# Substitutions in a minibinder against a Micromonospora sigma factor domain protein

The target is an RNA polymerase sigma factor 70 region 4 type 2 domain-containing protein from Micromonospora.

Target sequence: MTEPTFAYPTVMDAEGVDARELARLVGRLPKMPPVQRAKAARELVDVAKRVLSLTADEAVVEALQSMTYKALAAELGTSEASVNKAVSRHRNPGMRDRRKS

Starting minibinder, 77 residues: SNEADRDLIAFLKELIRLLRGAVRWLEGMRARRAASGASPEDPFQKQLAKMIAGLKGKIRKSKEAIARLEAAVRARS

All structures and outcomes below are computed predictions, not laboratory measurements.

## D7W + P43V

D7W + P43V is a predicted loss for binding relative to the starting design, which remains the template, the best design so far on which variants are built. Binder Asp7, in helix 1, only grazes target Arg28 and Lys31, while binder Pro43, in helix 2, rests on target Pro93. The variant cannot be placed reliably on the target, so its contacts offer no explanation.

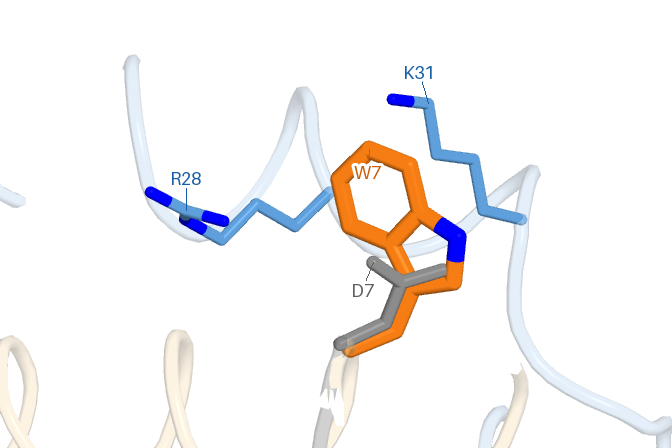
D7W overlaid on the template's pose near target Arg28 and Lys31, with the old side chain gray, the new one orange and target residues blue. In every panel, a dashed line is a polar contact in that particular model; the text follows the consensus of the predictions, so the two can differ.

## Q47M + L48F

Q47M + L48F likely disfavors complex formation, and the template stands. In binder helix 2, Gln47 lies against target Pro93 and Leu48 just reaches target Leu54. The variant has no dependable modelled pose, and the effects of the two substitutions cannot be separated.

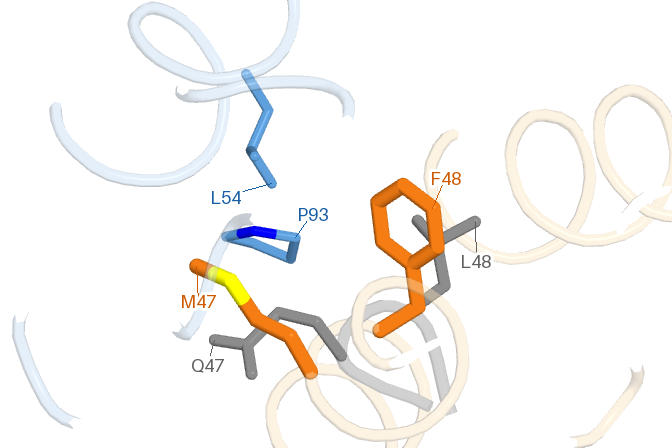
Q47M + L48F with target Leu54 and Pro93.

## E14D + M51E

Next to the template, the E14D + M51E variant is predicted to bind far better, and it becomes the new template. In binder helix 2, Met51 lies against target Arg50, Val51 and Leu54; Glu51 keeps the Leu54 contact and forms a salt bridge with Arg50. In helix 1, the shorter Asp14 retains the bridge to target Arg28 and the contact with Leu25, and adds one with Arg24. Binder Leu26 also gains target Val51 and Leu54. Both acids plausibly suit their arginine-bearing surroundings, but this variant cannot apportion the gain.

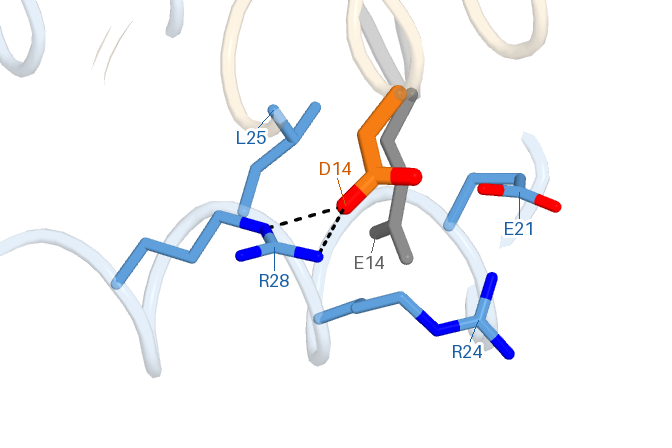
E14D with target Glu21, Arg24, Leu25 and Arg28.

## I16V + Q47R

As far as predicted binding goes, I16V + Q47R is strongly detrimental and is dropped. Position 16, in binder helix 1, makes no persistent contact with either side chain. Arg47 keeps target Pro93, reaches Leu54 and hydrogen-bonds to the Arg89 backbone. However, binder Leu15, Leu18 and Leu26 each lose packing, which may outweigh these additions.

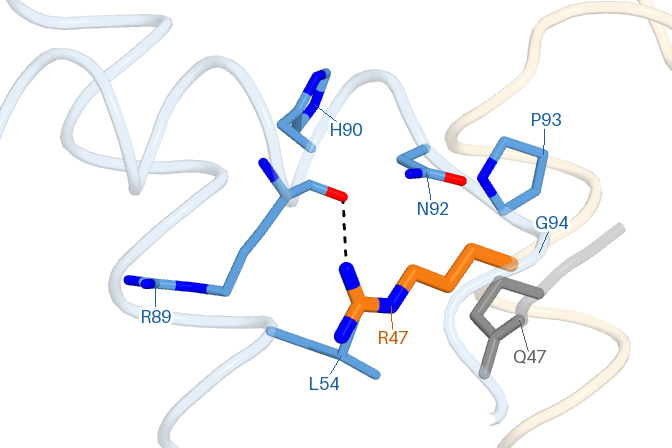
Q47R with target Leu54, Arg89 and Pro93.

## D14E + R33P

The complex bearing D14E + R33P is likely much looser than that of the template, which is retained. Binder Glu14 bridges target Arg24 and Arg28, but replacing binder Arg33 removes a hydrogen bond to target His90. Proline also lacks a backbone amide hydrogen and may distort helix 1.

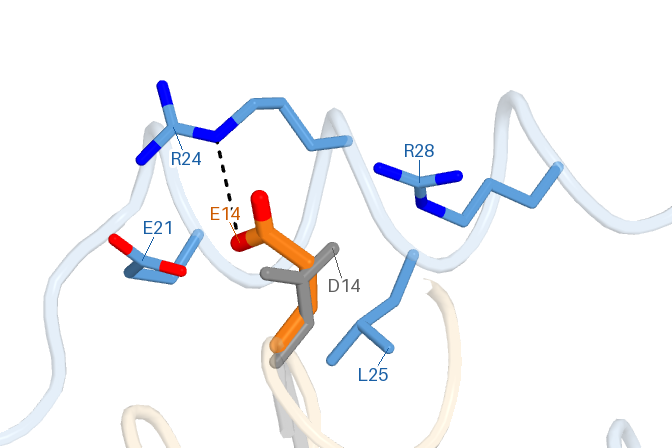
D14E with target Glu21, Arg24, Leu25 and Arg28.

## L8E + A10L

L8E + A10L amounts to a predicted loss for binding and is not kept. Early in binder helix 1, Leu8 sits against target Gln36, which Glu8 scarcely reaches. Position 10 only brushes target Arg28 as either alanine or leucine. Reduced packing, also seen at binder Leu18 and Trp25, may explain the result.

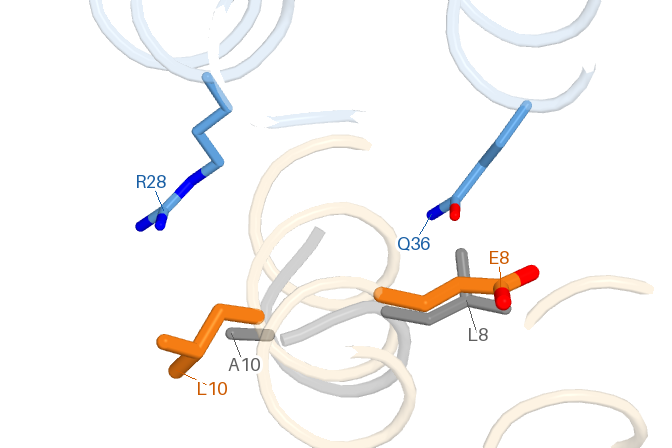
L8E + A10L with target Arg28 and Gln36.

## A22L + E51Y

A22L + E51Y is expected to strongly disfavor complex formation, leaving the template unchanged. In binder helix 1, Ala22 lightly touches target Gly16 and Val51, whereas Leu22 packs against Val17 and Val51. Binder Tyr51 contacts target Arg50 and Leu54 but cannot form the salt bridge. Binder Leu18 and Leu26 also lose contacts, so both added bulk and lost charge could contribute.

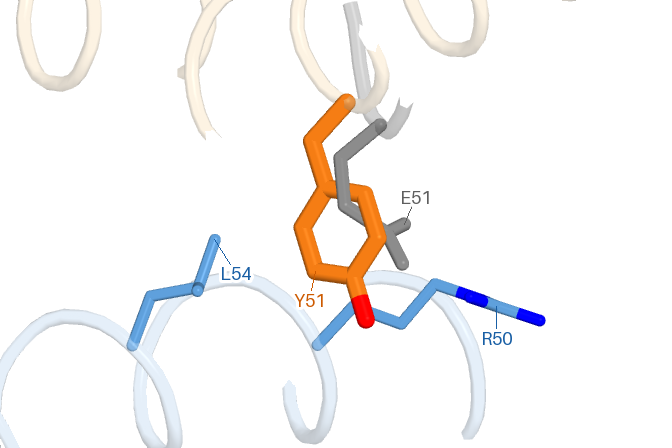
E51Y with target Arg50 and Leu54.

## M29D

Compared with the template, the M29D variant is predicted to bind far worse and is set aside. Met29, in binder helix 1, lies across target Thr55 and Glu58. No reliable pose emerges with Asp29, but a short acid would presumably give up that packing and repel Glu58.

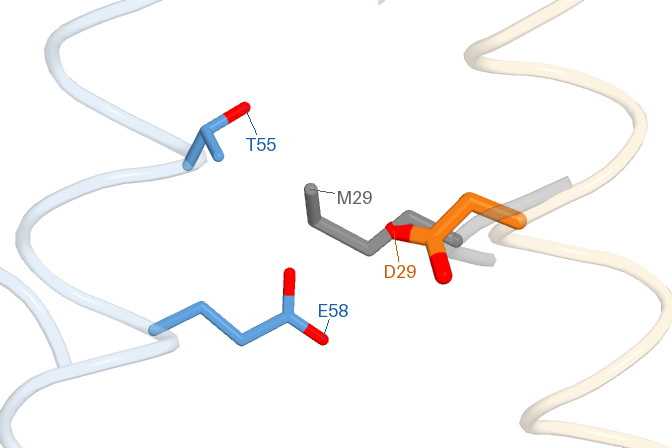
M29D with target Thr55 and Glu58.

## E51Q + K58G

For modelled binding, E51Q + K58G is highly detrimental, and the template stays. Binder Gln51 replaces the salt bridge to target Arg50 with a hydrogen bond. Binder Lys58 bridges target Glu43 and Asp46 and touches Val47, all of which Gly58 gives up. Helix 2 thus loses charge pairing at both positions, and glycine may also destabilize it.

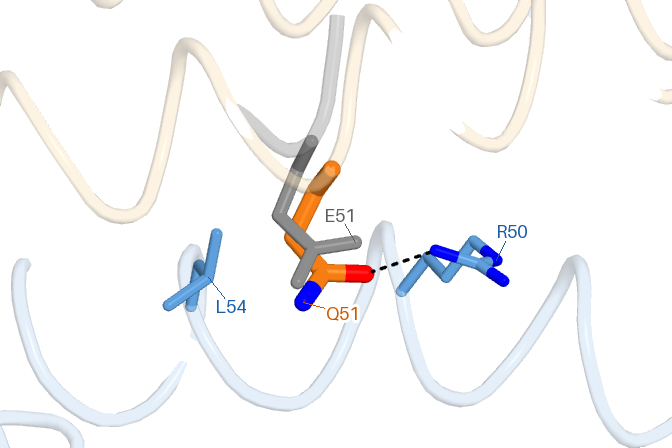
E51Q with target Arg50 and Leu54.

## L8N

With L8N, the modelled complex is looser than that of the template, so Leu8 stays. Binder Asn8 hydrogen-bonds to target Gln36 where leucine packs against it. Together with the earlier Glu8 variant, this suggests that nonpolar contact is worth more here than a polar partner.

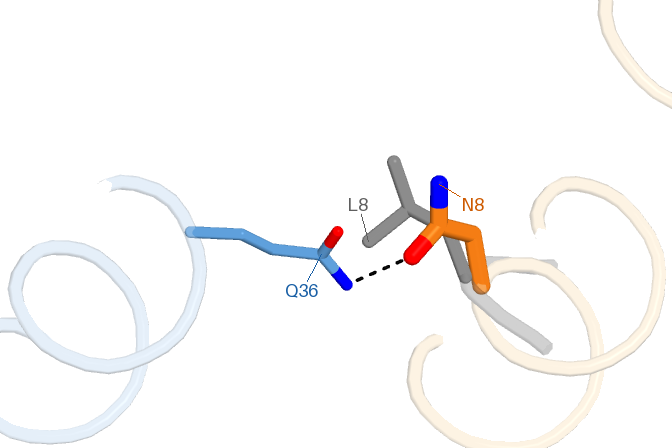
L8N with target Gln36.

## M29K

M29K registers as a predicted loss for binding and is not adopted. Binder Lys29 forms a salt bridge with target Glu58 but gives up methionine's contact with Thr55, and binder Trp25 loses its hydrogen bond and packing with that same threonine. Since either charge fares worse than methionine, nonpolar packing appears to matter at position 29.

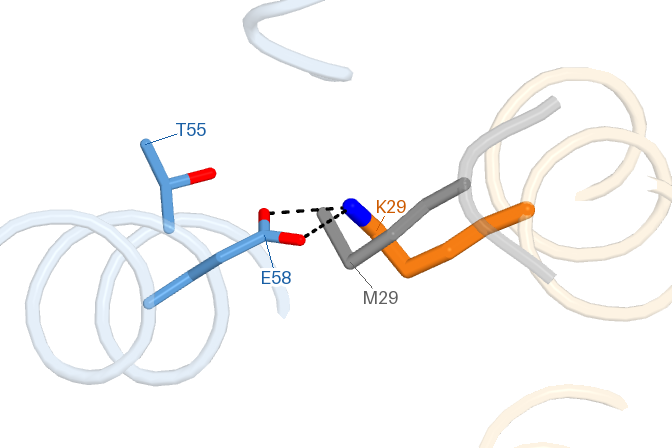
M29K with target Thr55 and Glu58.

## P43A

P43A likely disfavors complex formation by a wide margin, so Pro43 is kept. The binder's proline ring rests on Pro93 in a target loop, whereas Ala43 only skims target Arg91 and Pro93. The ring may supply both a fitted surface and backbone rigidity in helix 2.

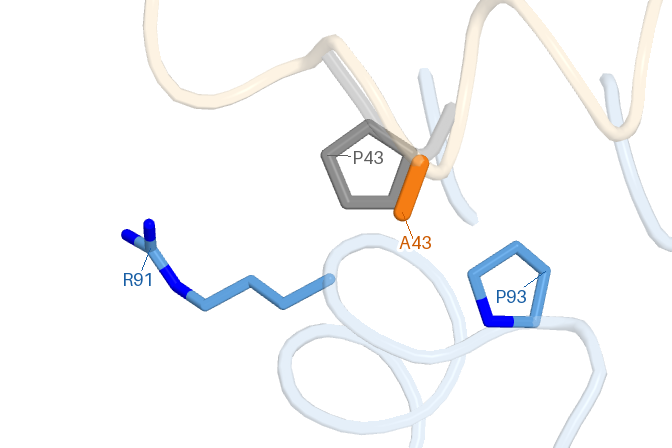
P43A with target Arg91 and Pro93.

## G21A

Next to the template, the G21A variant is computed to bind worse and is discarded. Gly21, in binder helix 1, makes marginal contact with target Gly16, and Ala21 also grazes Val17. Binder Arg17 loses its salt bridge to target Glu21, and binder Leu18 its contact with target Leu22. Even a methyl group may hinder close approach to this target loop.

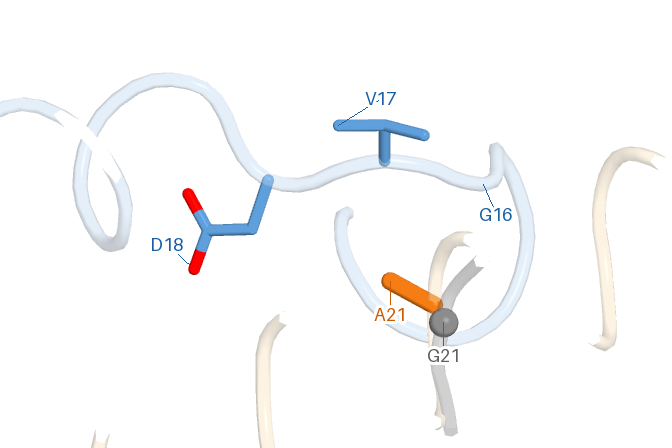
G21A with target Gly16, Val17 and Asp18.

## D14E

As far as predicted binding goes, D14E alone is detrimental, and Asp14 remains. The longer binder Glu14 keeps target Leu25 but bridges Arg24 instead of Arg28. Glutamate does reach Arg28 in earlier designs, so the preference for aspartate may reflect overall fit more than that single bridge. This reversal suggests that E14D contributes to the earlier gain, and that R33P adds to the larger loss in D14E + R33P.

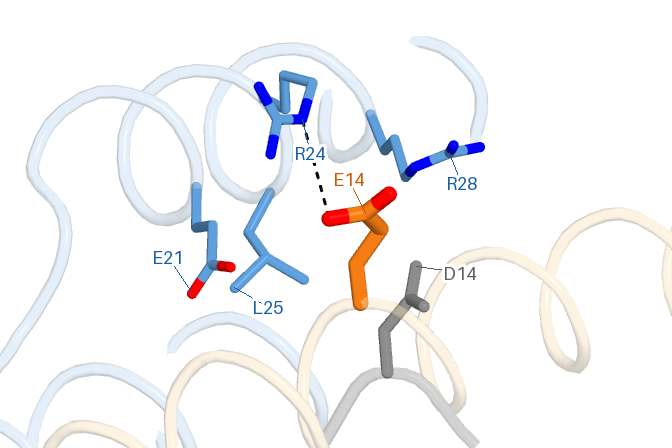
D14E with target Glu21, Arg24, Leu25 and Arg28.

## L19R

The complex bearing L19R is expected to be much looser, and the template is unchanged. Leu19, in binder helix 1, contacts target Val47. Arg19 keeps that contact and bridges target Glu43, but binder Lys58 loses target Asp46 and Val47. The two positive side chains may compete for one patch.

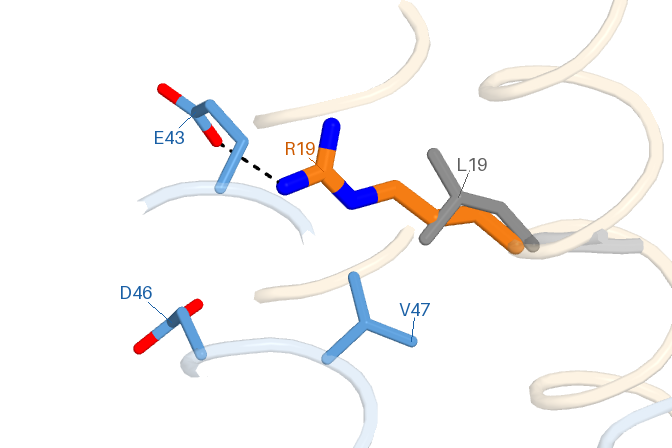
L19R with target Glu43, Asp46 and Val47.

## W25H + S36R

W25H + S36R is a predicted gain for binding and becomes the template. In binder helix 1, His25 keeps tryptophan's hydrogen bond to target Thr55 and contact with Gly16, though the smaller ring covers less surface. Binder Ser36 has no persistent partner, whereas Arg36 forms a salt bridge with target Glu58, as binder Arg33 now does too. This charge pairing is a plausible cause, but neither substitution is tested alone.

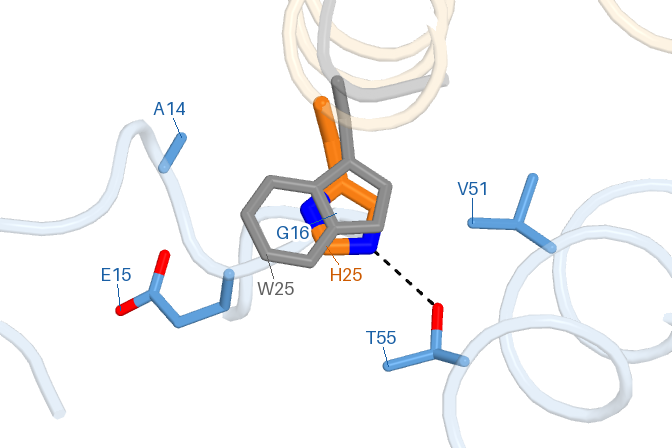
W25H with target Ala14, Glu15, Gly16, Val51 and Thr55.

## L15Y

L15Y likely favors complex formation and is carried into the template. Leu15, in binder helix 1, contacts only target Leu25. Tyr15 extends to target Glu43, Leu44 and Val47 as well and hydrogen-bonds to Glu43. An aromatic ring with a polar tip appears to suit this nonpolar patch and its acidic edge, enough to offset the lost bridge between binder Lys58 and target Asp46.

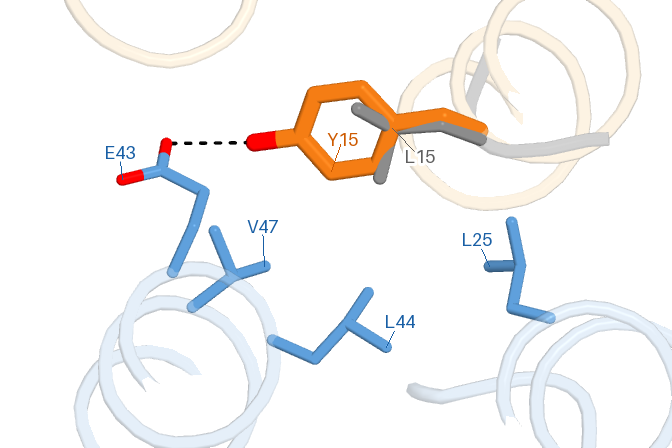
L15Y with target Leu25, Glu43, Leu44 and Val47.

## L18N + E51Q

Relative to the template, the L18N + E51Q variant is predicted to bind worse and is not retained. Leu18, in binder helix 1, spans target Val17, Asp18, Glu21, Leu22 and Leu25, of which the polar Asn18 keeps only Glu21 and Leu25. Binder Gln51 still touches target Arg50 and Leu54 but lacks the salt bridge. Either change could account for the decline.

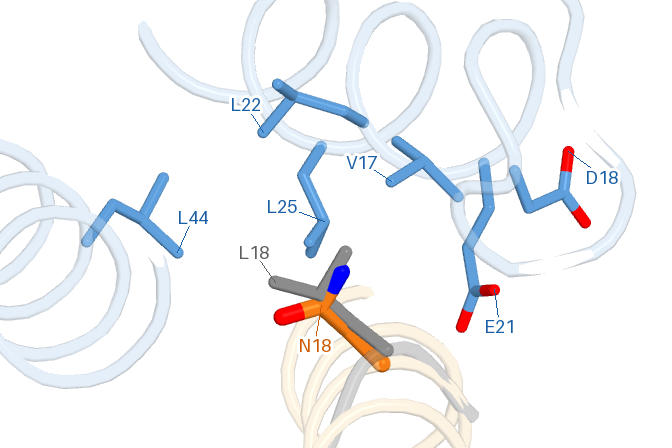
L18N with target Val17, Asp18, Glu21, Leu22 and Leu25.

## E14D + L15Y + W25H + S36R + M51E

The best design overall carries these five substitutions. It has a confidently modelled interface and is predicted to bind far better than the starting design.

Final sequence: SNEADRDLIAFLKDYIRLLRGAVRHLEGMRARRAARGASPEDPFQKQLAKEIAGLKGKIRKSKEAIARLEAAVRARS

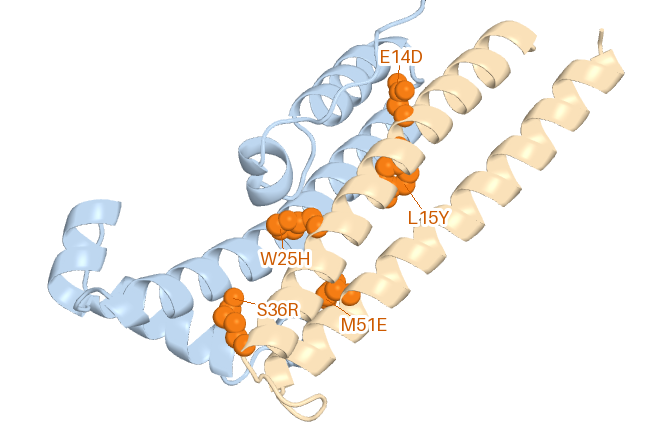
The final complex, with the target pale blue, the binder pale orange and side chains that differ from the start as orange spheres.

## What the predictions favor for this target

The predictions favor a largely nonpolar face on binder helix 1, where Phe11, Tyr15, Leu18 and Leu19 cover a target surface that includes Leu25, Leu44 and Val47. Single substitutions support tyrosine at binder position 15, leucine at 8 and 19, glycine at 21 and methionine at 29. In helix 2, they support Pro43, which joins Phe44 and Gln47 against target Pro93. The two binder phenylalanines are never varied, so their roles rest on contacts alone.

Around this face, the favored design pairs binder Asp14 with target Arg28, binder Glu51 with target Arg50, binder Lys58 with target Glu43, and binder Arg33 and Arg36 with target Glu58. Binder His25 hydrogen-bonds to target Thr55. Of these positions, only 14 is tested alone, and it prefers the shorter acid.

The predictions argue against trading packing for a polar contact at binder position 8 or 29, placing arginine at 19, enlarging Gly21 or replacing Pro43 with alanine. A new salt bridge or hydrogen bond often fails to improve predicted binding when existing packing is lost with it.